A tryptophan in one of its helices is the landmark of our site on formaldehyde-activating enzyme, a protein from Pseudomonadota. The rest of the site is made of loops and helical surfaces, with a mix of nonpolar and charged side chains. Facing it is an 82-residue minibinder that presents a sheet of strands.

Here is the target: MHIGESFVGSGPNAAHINVLIGPRNGPVGLSLANSLAAPRLGYIPFMTCLQPNVPVKPATLFVAKADLRGETHETMTWGPAQAGVAKGVQECLLDGTLPPEAENDWAVVAAVWVSWGADNARQVFANNLQATREAIQRAMANLPTLQQVTQACAQPSNPFFDSAA

And here is the starting binder: GKTTRYKYERKYYKDGKISYIYSAEIDIYDDGDSLLIIMTQSYYKKDGDYYNSKNIVYFKKDPDSDLAELIDYESYNYYKKR

A model of the two together, with the target as the first chain:
């Protein structure tokens, strides 16, 4: 099982993607089953599509990390965020980041954050596309390295908190 | 076997009238050896746009471990634009 993360952009149209990647008959398959069998009130994980009736390959479960909150947030999640994730996964299969057997023998669980304040569909699409690709690339390359995490441990930070301040 | 059903509905209002409805239904059939999950979701906008999706997901359960294998899935989508 491969695990990756990426955070792209800033403000309400930023993307934060976590991915679990691997064979359908391993821990990733169990993760899909558990996510679908214990849904949260107010939303359901769904199988990610490039277009209506054209699911992405490998099979990708989209799991929203934020509760659905009104028409705009739901539209941003189902529309540009899904499209970005779908395209990102598909490009990683086509460019060899994912091995050829992943098409039919692997699955992806994508945990996707869409801000309640999201207001720019093109930025949400582009940020989720880039974040999905980076998360998959890092997952397949086993990044970050121990050296990188040891350096980062000195001063943890994110858009909401800076331990150096 | 165990059968579980979840139903969700959310209504959003604008000017005292319904402007958007989201609904979902999830049926889970667990017979110990397999897991079948059927998910239907829809949303309807006041201006007549309608989206519906149905996902049918099949897992084989391993009786000797806690693992589940994704065997197959089917995804059906319907969109009506006014």
């Amino acid at each position: 099982m491969h695990i990756g993360e990426s955070f792209v952009g800033s403000g309400p149209n930023a993307a934060h993607i976590n991915v679990l990647i691997g064979p359908r008959n391993g821990p990733v398959g169990l993760s899909l089953a558990n996510s679908l069998a214990a849904p949260r009130l107010g939303y359901i994980p769904f199988m990610t599509c490039l277009q209506p009736n054209v699911p992405v390959k490998p099979a990708t479960l989209f799991v929203a990390k934020a509760d659905l909150r009104g028409e705009t947030h739901e539209t941003m999640t189902w529309g540009p965020a899904q499209a970005g994730v779908a395209k990102g996964v598909q490009e990683c299969l086509l460019d060899g980041t994912l091995p050829p057997e992943a098409e039919n023998d692997w699955a992806v669980v994508a945990a996707v954050w869409v801000s309640w304040g999201a207001d720019n569909a093109r930025q949400v699409f582009a940020n989720n596309l880039q974040a999905t690709r980076e998360a998959i690339q890092r997952a397949m390359a086993n990044l970050p390295t121990l050296q990188q995490v040891t350096q980062a441990c000195a001063q943890p930070s994110n858009p909401f908190f800076d331990s150096a301040a | 076997g165990k059968t579980t059903r979840y139903k969700y509905e959310r209504k959003y209002y604008k000017d005292g009238k319904i402007s958007y409805i989201y609904s979902a239904e999830i049926d889970i059939y667990d017979d110990g050896d397999s897991l079948l999950i059927i998910m239907t979701q829809s949303y309807y906008k006041k201006d007549g746009d309608y989206y519906n999706s149905k996902n049918i997901v099949y897992f084989k359960k391993d009786p000797d471990s806690d693992l589940a294998e994704l065997i197959d899935y089917e995804s059906y989508n319907y969109y009506k634009k006014r």

Every structure and every shift in binding that follows is computed, by a model that judges predicted interfaces, and none is measured. We compare each mutant with the reference, meaning the best design so far. All changes are in the binder.

## Arginine 10

We begin on the first strand with R10S. The arginine only grazes the target's G42 and L68.

The change is predicted to be beneficial, and this mutant becomes the reference. Serine makes no lasting contact with the target, so the contacts don't explain the gain. Perhaps a long, positively charged side chain is a burden where it finds no partner.

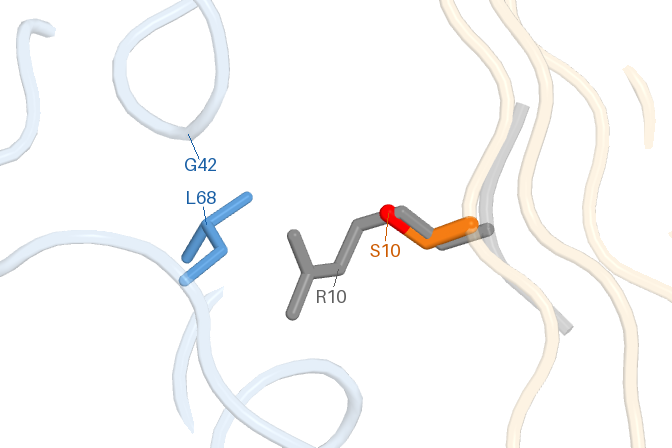
R10S near G42 and L68, with the old side chain in gray, the new one in orange and the target's residues in blue. These views use one predicted model apiece and draw its polar contacts as dashes; the text goes by what most predictions agree on, which may be fewer bonds.

## Isoleucine 37

On the third strand, I37 rests against L36 and A37 in a target helix. I37V trims it by one carbon.

Predicted binding weakens sharply, and we keep isoleucine. Valine still reaches L36 but loses A37. Farther off, hydrogen bonds appear while the salt bridge from binder K45 to target E71 disappears. That one carbon probably completes a close nonpolar fit.

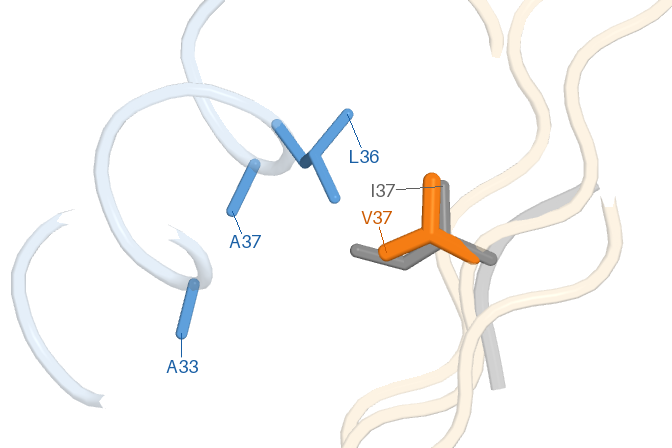
I37V beside the target's A33, L36 and A37.

## Tyrosine 8

Y8F removes the hydroxyl from a first-strand ring that lies against the target's L41 and I44.

This mutant is predicted to bind more tightly and takes over as the reference. Phenylalanine keeps both partners and also meets P39 and R40. Without a hydroxyl to accommodate, the ring may settle more fully into this largely nonpolar loop.

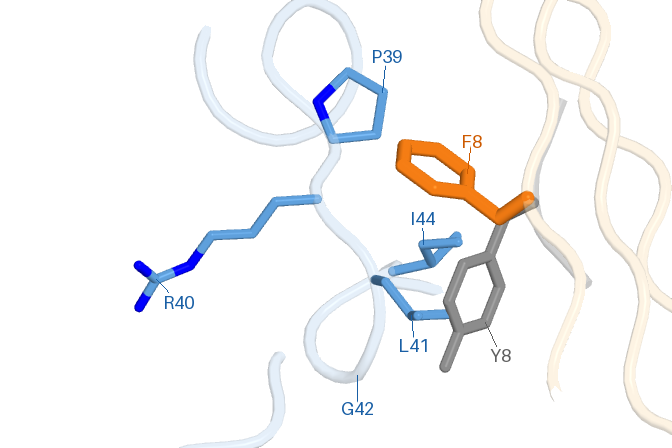
Y8F at the target loop comprising P39, R40, L41, G42 and I44.

## Leucine 70

L70, on the fifth strand, leans on the target's R24, and their backbones share a hydrogen bond. We try its isomer with L70I.

The change is predicted to be strongly deleterious, so leucine stays. Isoleucine touches R24 and L32, but the backbone hydrogen bond is gone, as is the contact from binder A68 to target L30. Branching so near the backbone may push the strand out of position.

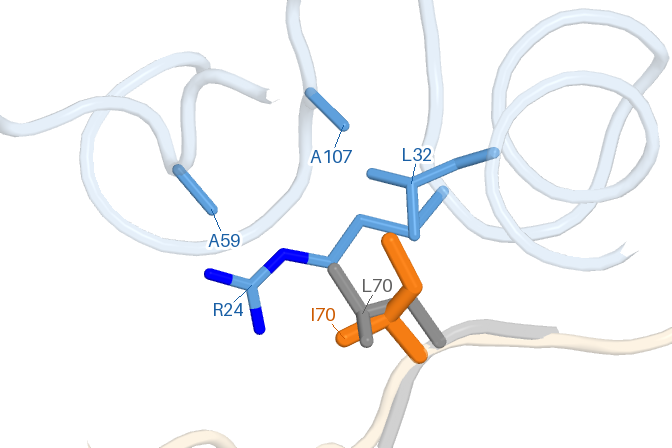
L70I among the target's R24, L32, A59 and A107.

## Tyrosine 44

Next is Y44L, at a third-strand position with no persistent contact with the target.

The prediction is neutral, and the reference stands. Leucine makes no contact either. A few interactions shift elsewhere, but this side chain seems to have little part in the interface.

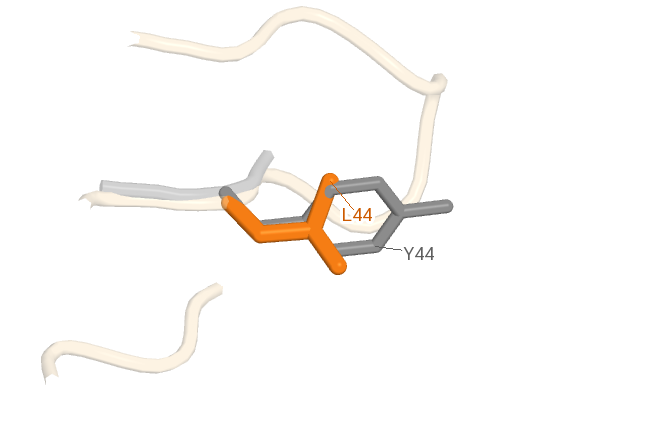
Y44L, with no target residue near enough to be drawn.

## Tyrosine 22

Y22K puts lysine on the second strand, in place of a ring that touches the target's L41 and I44.

It is predicted to weaken binding, and we leave it behind. Lysine trades those partners for a salt bridge with the target's E74, and binder Q41 loses its hydrogen bond to the backbone of target P45. The new charge pair apparently cannot repay the lost nonpolar contact.

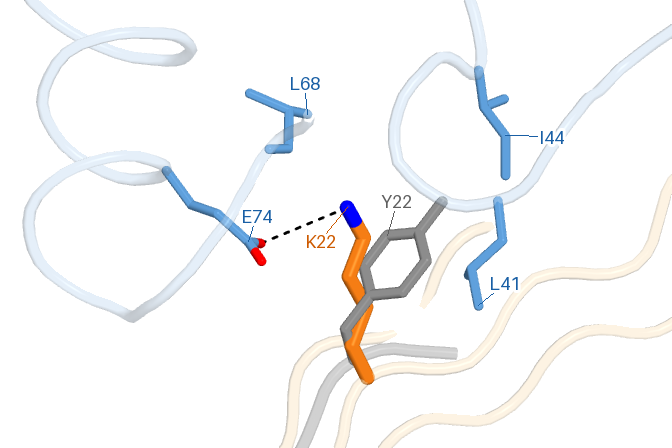
Y22K with the target's L41, I44, L68 and E74.

## Tyrosine 51

Now we come to the landmark tryptophan, the target's W78. Y51 on the fourth strand lies against it, and the change is Y51F.

Tighter binding is predicted, making this our new reference. Phenylalanine keeps the W78 contact, while binder Y20 gains a hydrogen bond to the backbone of target G70 and a few other contacts fade. The local contacts offer no clear explanation, though the hydroxyl may have been an unhelpful polar group beside the tryptophan.

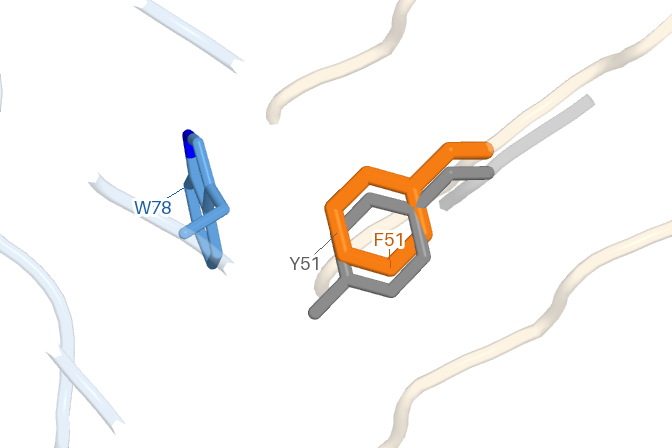
Y51F next to the target's W78.

## Leucine 67

L67 sits in a binder loop and brushes the target's N25, G26 and L30. L67F gives it a ring.

This is predicted to be neutral and is not carried forward. Phenylalanine does make firmer contact, with G26, P27 and L30, so more contact need not mean a better design.

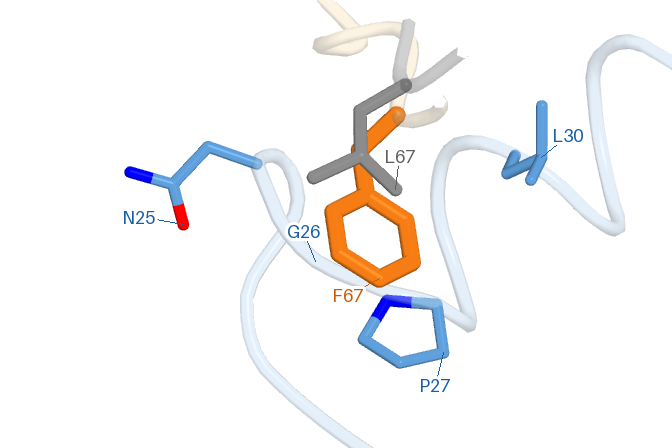
L67F near the target's N25, G26, P27 and L30.

## Positions 19, 28 and 71

This mutant combines S19Q, I28F and I71F. On the second strand, S19 hydrogen-bonds to the target's E71 and I28 touches its A37. On the fifth, I71 just skims the target's R24.

Together they are predicted to be severely deleterious, and none is kept. The model cannot place the binder with confidence, so we have no new contacts to read. All three side chains grow, which could cause crowding, but we cannot single one out.

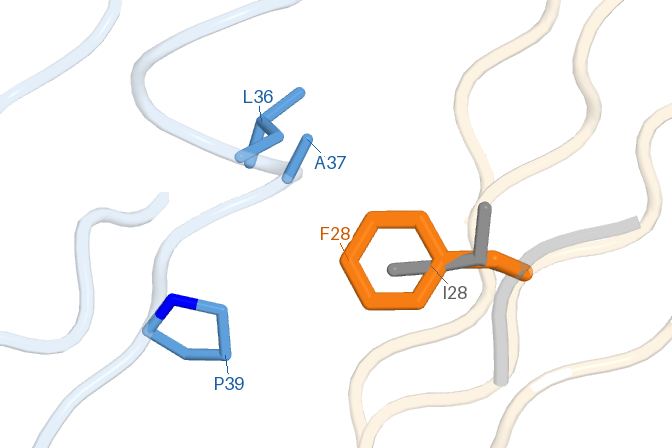
I28F, one of the combined changes, beside the target's L36, A37 and P39.

## Glutamate at 70

L70E introduces a negative charge where leucine rests on the target's R24 and pairs with its backbone.

The mutant is predicted to bind far more weakly, and the reference is unchanged. No reliable arrangement of the complex emerges. We might imagine a salt bridge to the arginine, but the target's nonpolar L32, A59 and A107 are also nearby, and burying a charge among them is probably costly.

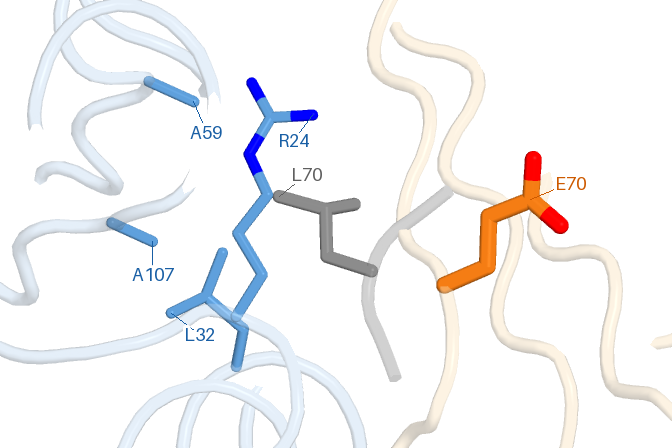
L70E, laid onto the reference pose, with the target's R24, L32, A59 and A107.

## Glutamine at 70

L70Q offers a polar but uncharged side chain in place of that same leucine against the target's R24.

Here too, predicted binding falls steeply, the binder's placement is uncertain, and we keep leucine. Charge alone therefore cannot be the trouble. Taken together, isoleucine, glutamate and glutamine suggest that this spot needs both leucine's nonpolar character and its shape.

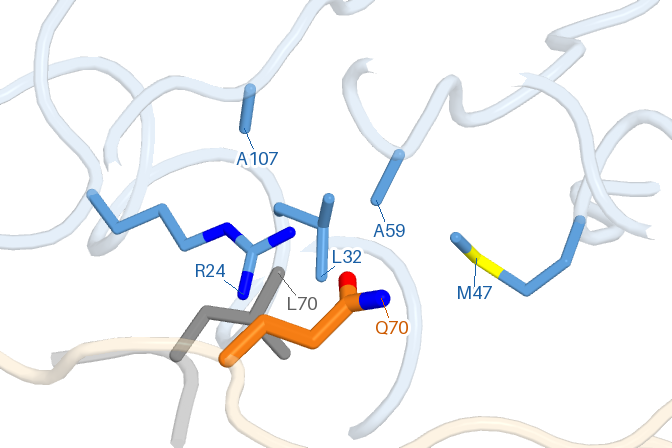
L70Q with the target's R24, L32, M47, A59 and A107.

## Positions 67, 68 and 75

Here we make L67Y, A68V and S75A together. All three original residues touch the target only lightly: L67 near N25, G26 and L30, A68 near R24 and the helix bearing L30, and S75 near M47, C49 and N53.

The combination is predicted to strengthen binding, and all three enter the reference. Y67 now lies against the target's G26, P27 and L30, V68 against L30, and A75 against M47. Firmer nonpolar contact along this edge is a plausible reason, although this mutant cannot divide the credit.

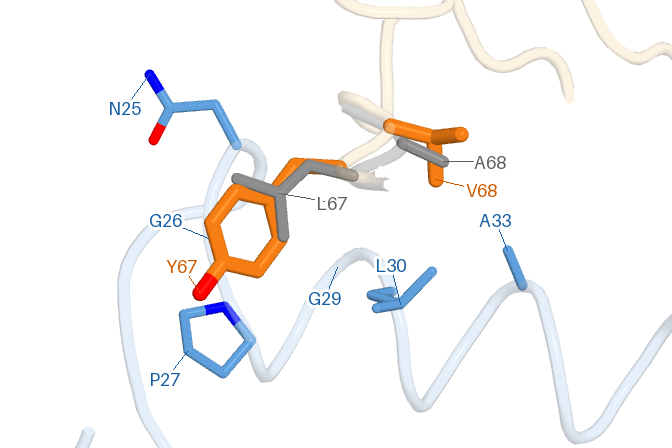
A68V and L67Y beside the target's N25, G26, P27, G29, L30 and A33.

## Asparagine 55

N55, on the fourth strand, touches the target's F46 and M47 and hydrogen-bonds to the backbone of M47. We make N55Y.

Weaker binding is predicted, so asparagine remains. Tyrosine keeps both neighbors but gives up the hydrogen bond, and binder Q41 loses its hold on the target's I44, P45 and W78. A small amide probably serves this stretch of backbone better than a bulky ring.

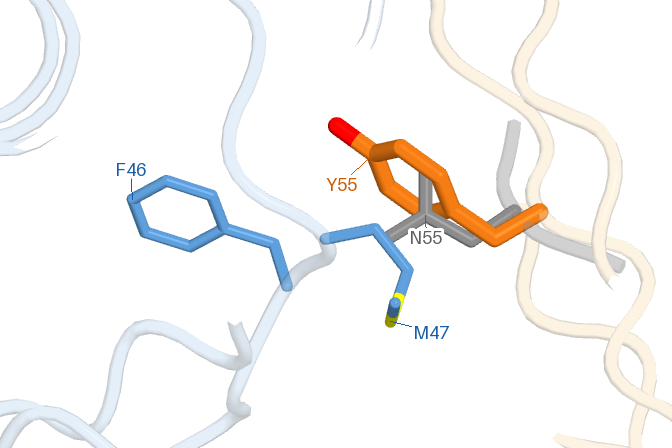
N55Y against the target's F46 and M47.

## Phenylalanine 51

F51M swaps the ring resting on the target's W78 for a flexible nonpolar chain.

The change is predicted to be deleterious and is dropped. Methionine still reaches W78, while binder V68 loses target L30. With the tyrosine result in mind, we can infer that the tryptophan favors a flat ring with no polar tip.

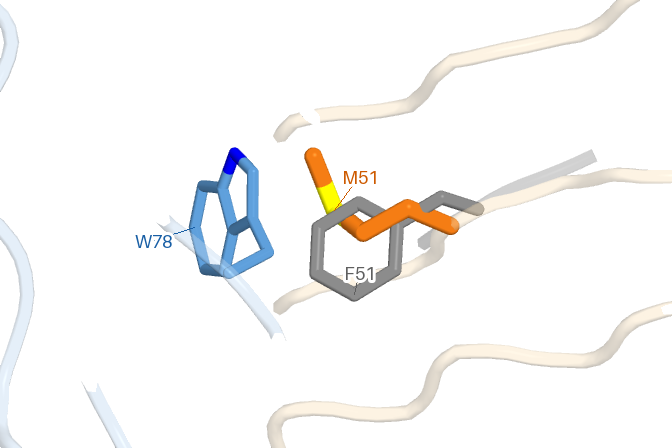
F51M beside the target's W78.

## Phenylalanine 59

F59, also on the fourth strand, spans L32, A33 and L36 of a target helix. F59A cuts it back to a methyl group.

This is predicted to weaken binding greatly, and phenylalanine is retained. Alanine makes only faint contact with A33, and contacts from binder Y22, I26 and Q41 are lost as well. The ring likely anchors the sheet against this helix.

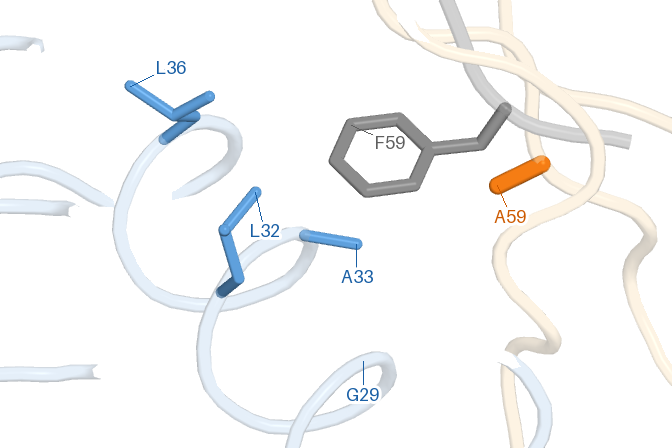
F59A facing the target's G29, L32, A33 and L36.

## Phenylalanine 8

F8L replaces the ring that covers the target's P39, R40, L41 and I44 with a smaller nonpolar side chain.

The mutant is predicted to bind more weakly, so F8 stays. Leucine scarcely reaches those same residues. Being nonpolar is apparently not enough here, and the loop seems to need the breadth of a ring.

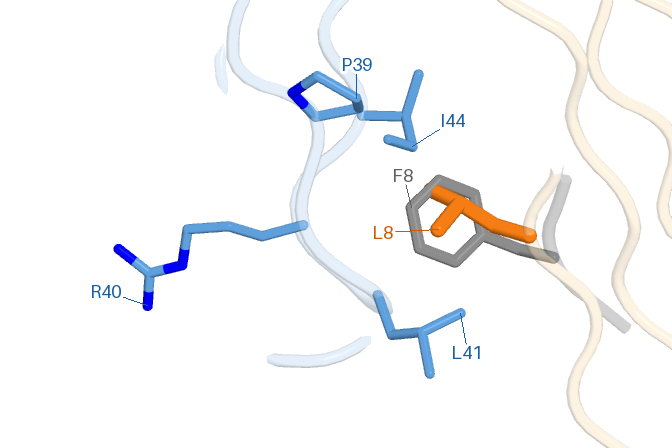
F8L at the target's P39, R40, L41 and I44.

## Tyrosine 67

Y67L restores the original leucine where tyrosine lies against the target's G26, P27 and L30.

Predicted binding is essentially unchanged, and the reference keeps tyrosine. Leucine holds G26 and L30 and lets go of P27. This suggests that the earlier combined gain comes mainly from A68V, S75A or both.

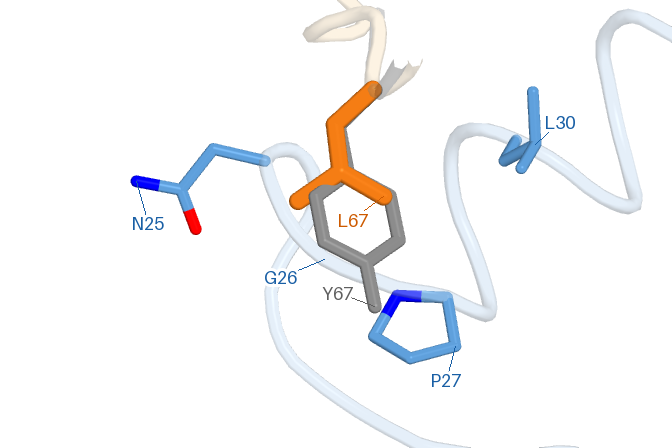
Y67L near the target's N25, G26, P27 and L30.

## Serine 10

S10E puts a negative charge where serine now lightly touches the target's L41.

The change is predicted to be neutral, and serine stays. Glutamate makes fuller contact with L41 to no evident advantage. Since it is tolerated, arginine's drawback may have been its positive charge or its extra length.

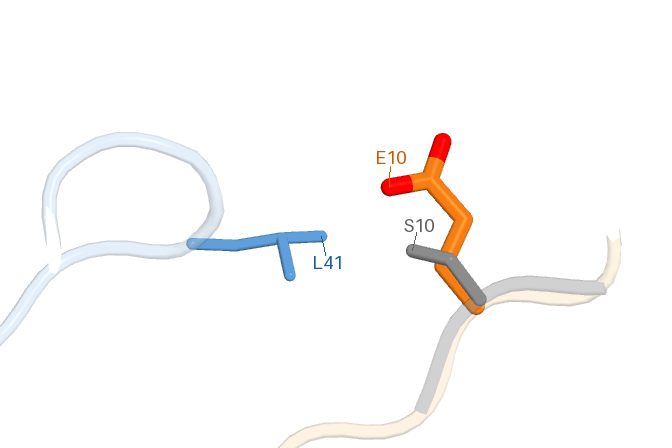
S10E beside the target's L41.

## What this target wants

The best design overall carries Y8F, R10S, Y51F, L67Y, A68V and S75A. It is predicted to bind far more tightly than the starting binder, and its interface is modelled with confidence.

Here is its sequence: GKTTRYKFESKYYKDGKISYIYSAEIDIYDDGDSLLIIMTQSYYKKDGDYFNSKNIVYFKKDPDSDYVELIDYEAYNYYKKR

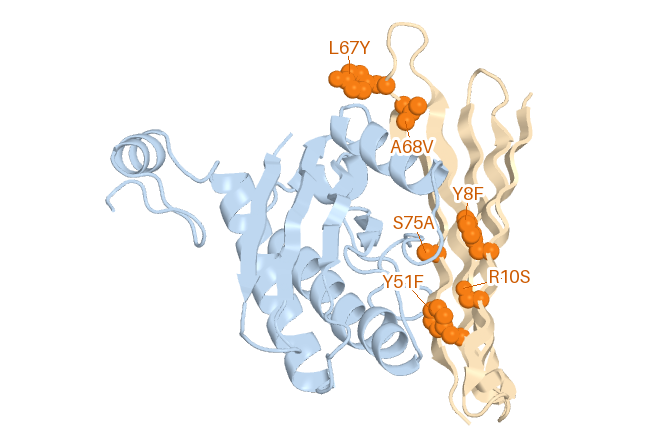
The final complex, with the target in pale blue, the binder in pale orange and the side chains that differ from the start as orange spheres.

The predictions favor closely fitted nonpolar side chains at the heart of the interface. The target helix from L32 to A37 calls for the binder's F59 and I37, and shrinking either is very costly. Beside the target's R24, the binder needs L70 with its backbone hydrogen bond, and even isoleucine is a poor substitute.

Rings are favored on the target's other nonpolar patches: binder F8 and Y22 at the loop containing L41 and I44, and binder F51 on W78. At 8 and 51, phenylalanine does better than either tyrosine or the nonaromatic residue tried. The binder's N55 supplies a small amide for the backbone of target M47, and binder V68 and A75 are favored as a pair, against target L30 and M47. Binder positions 44 and 67 tolerate the alternatives tried, and position 10 accepts serine or glutamate.

The predictions argue against arginine at binder position 10, polar side chains at 70, a bulky ring at 55, and giving up the nonpolar contact at 22 for a salt bridge.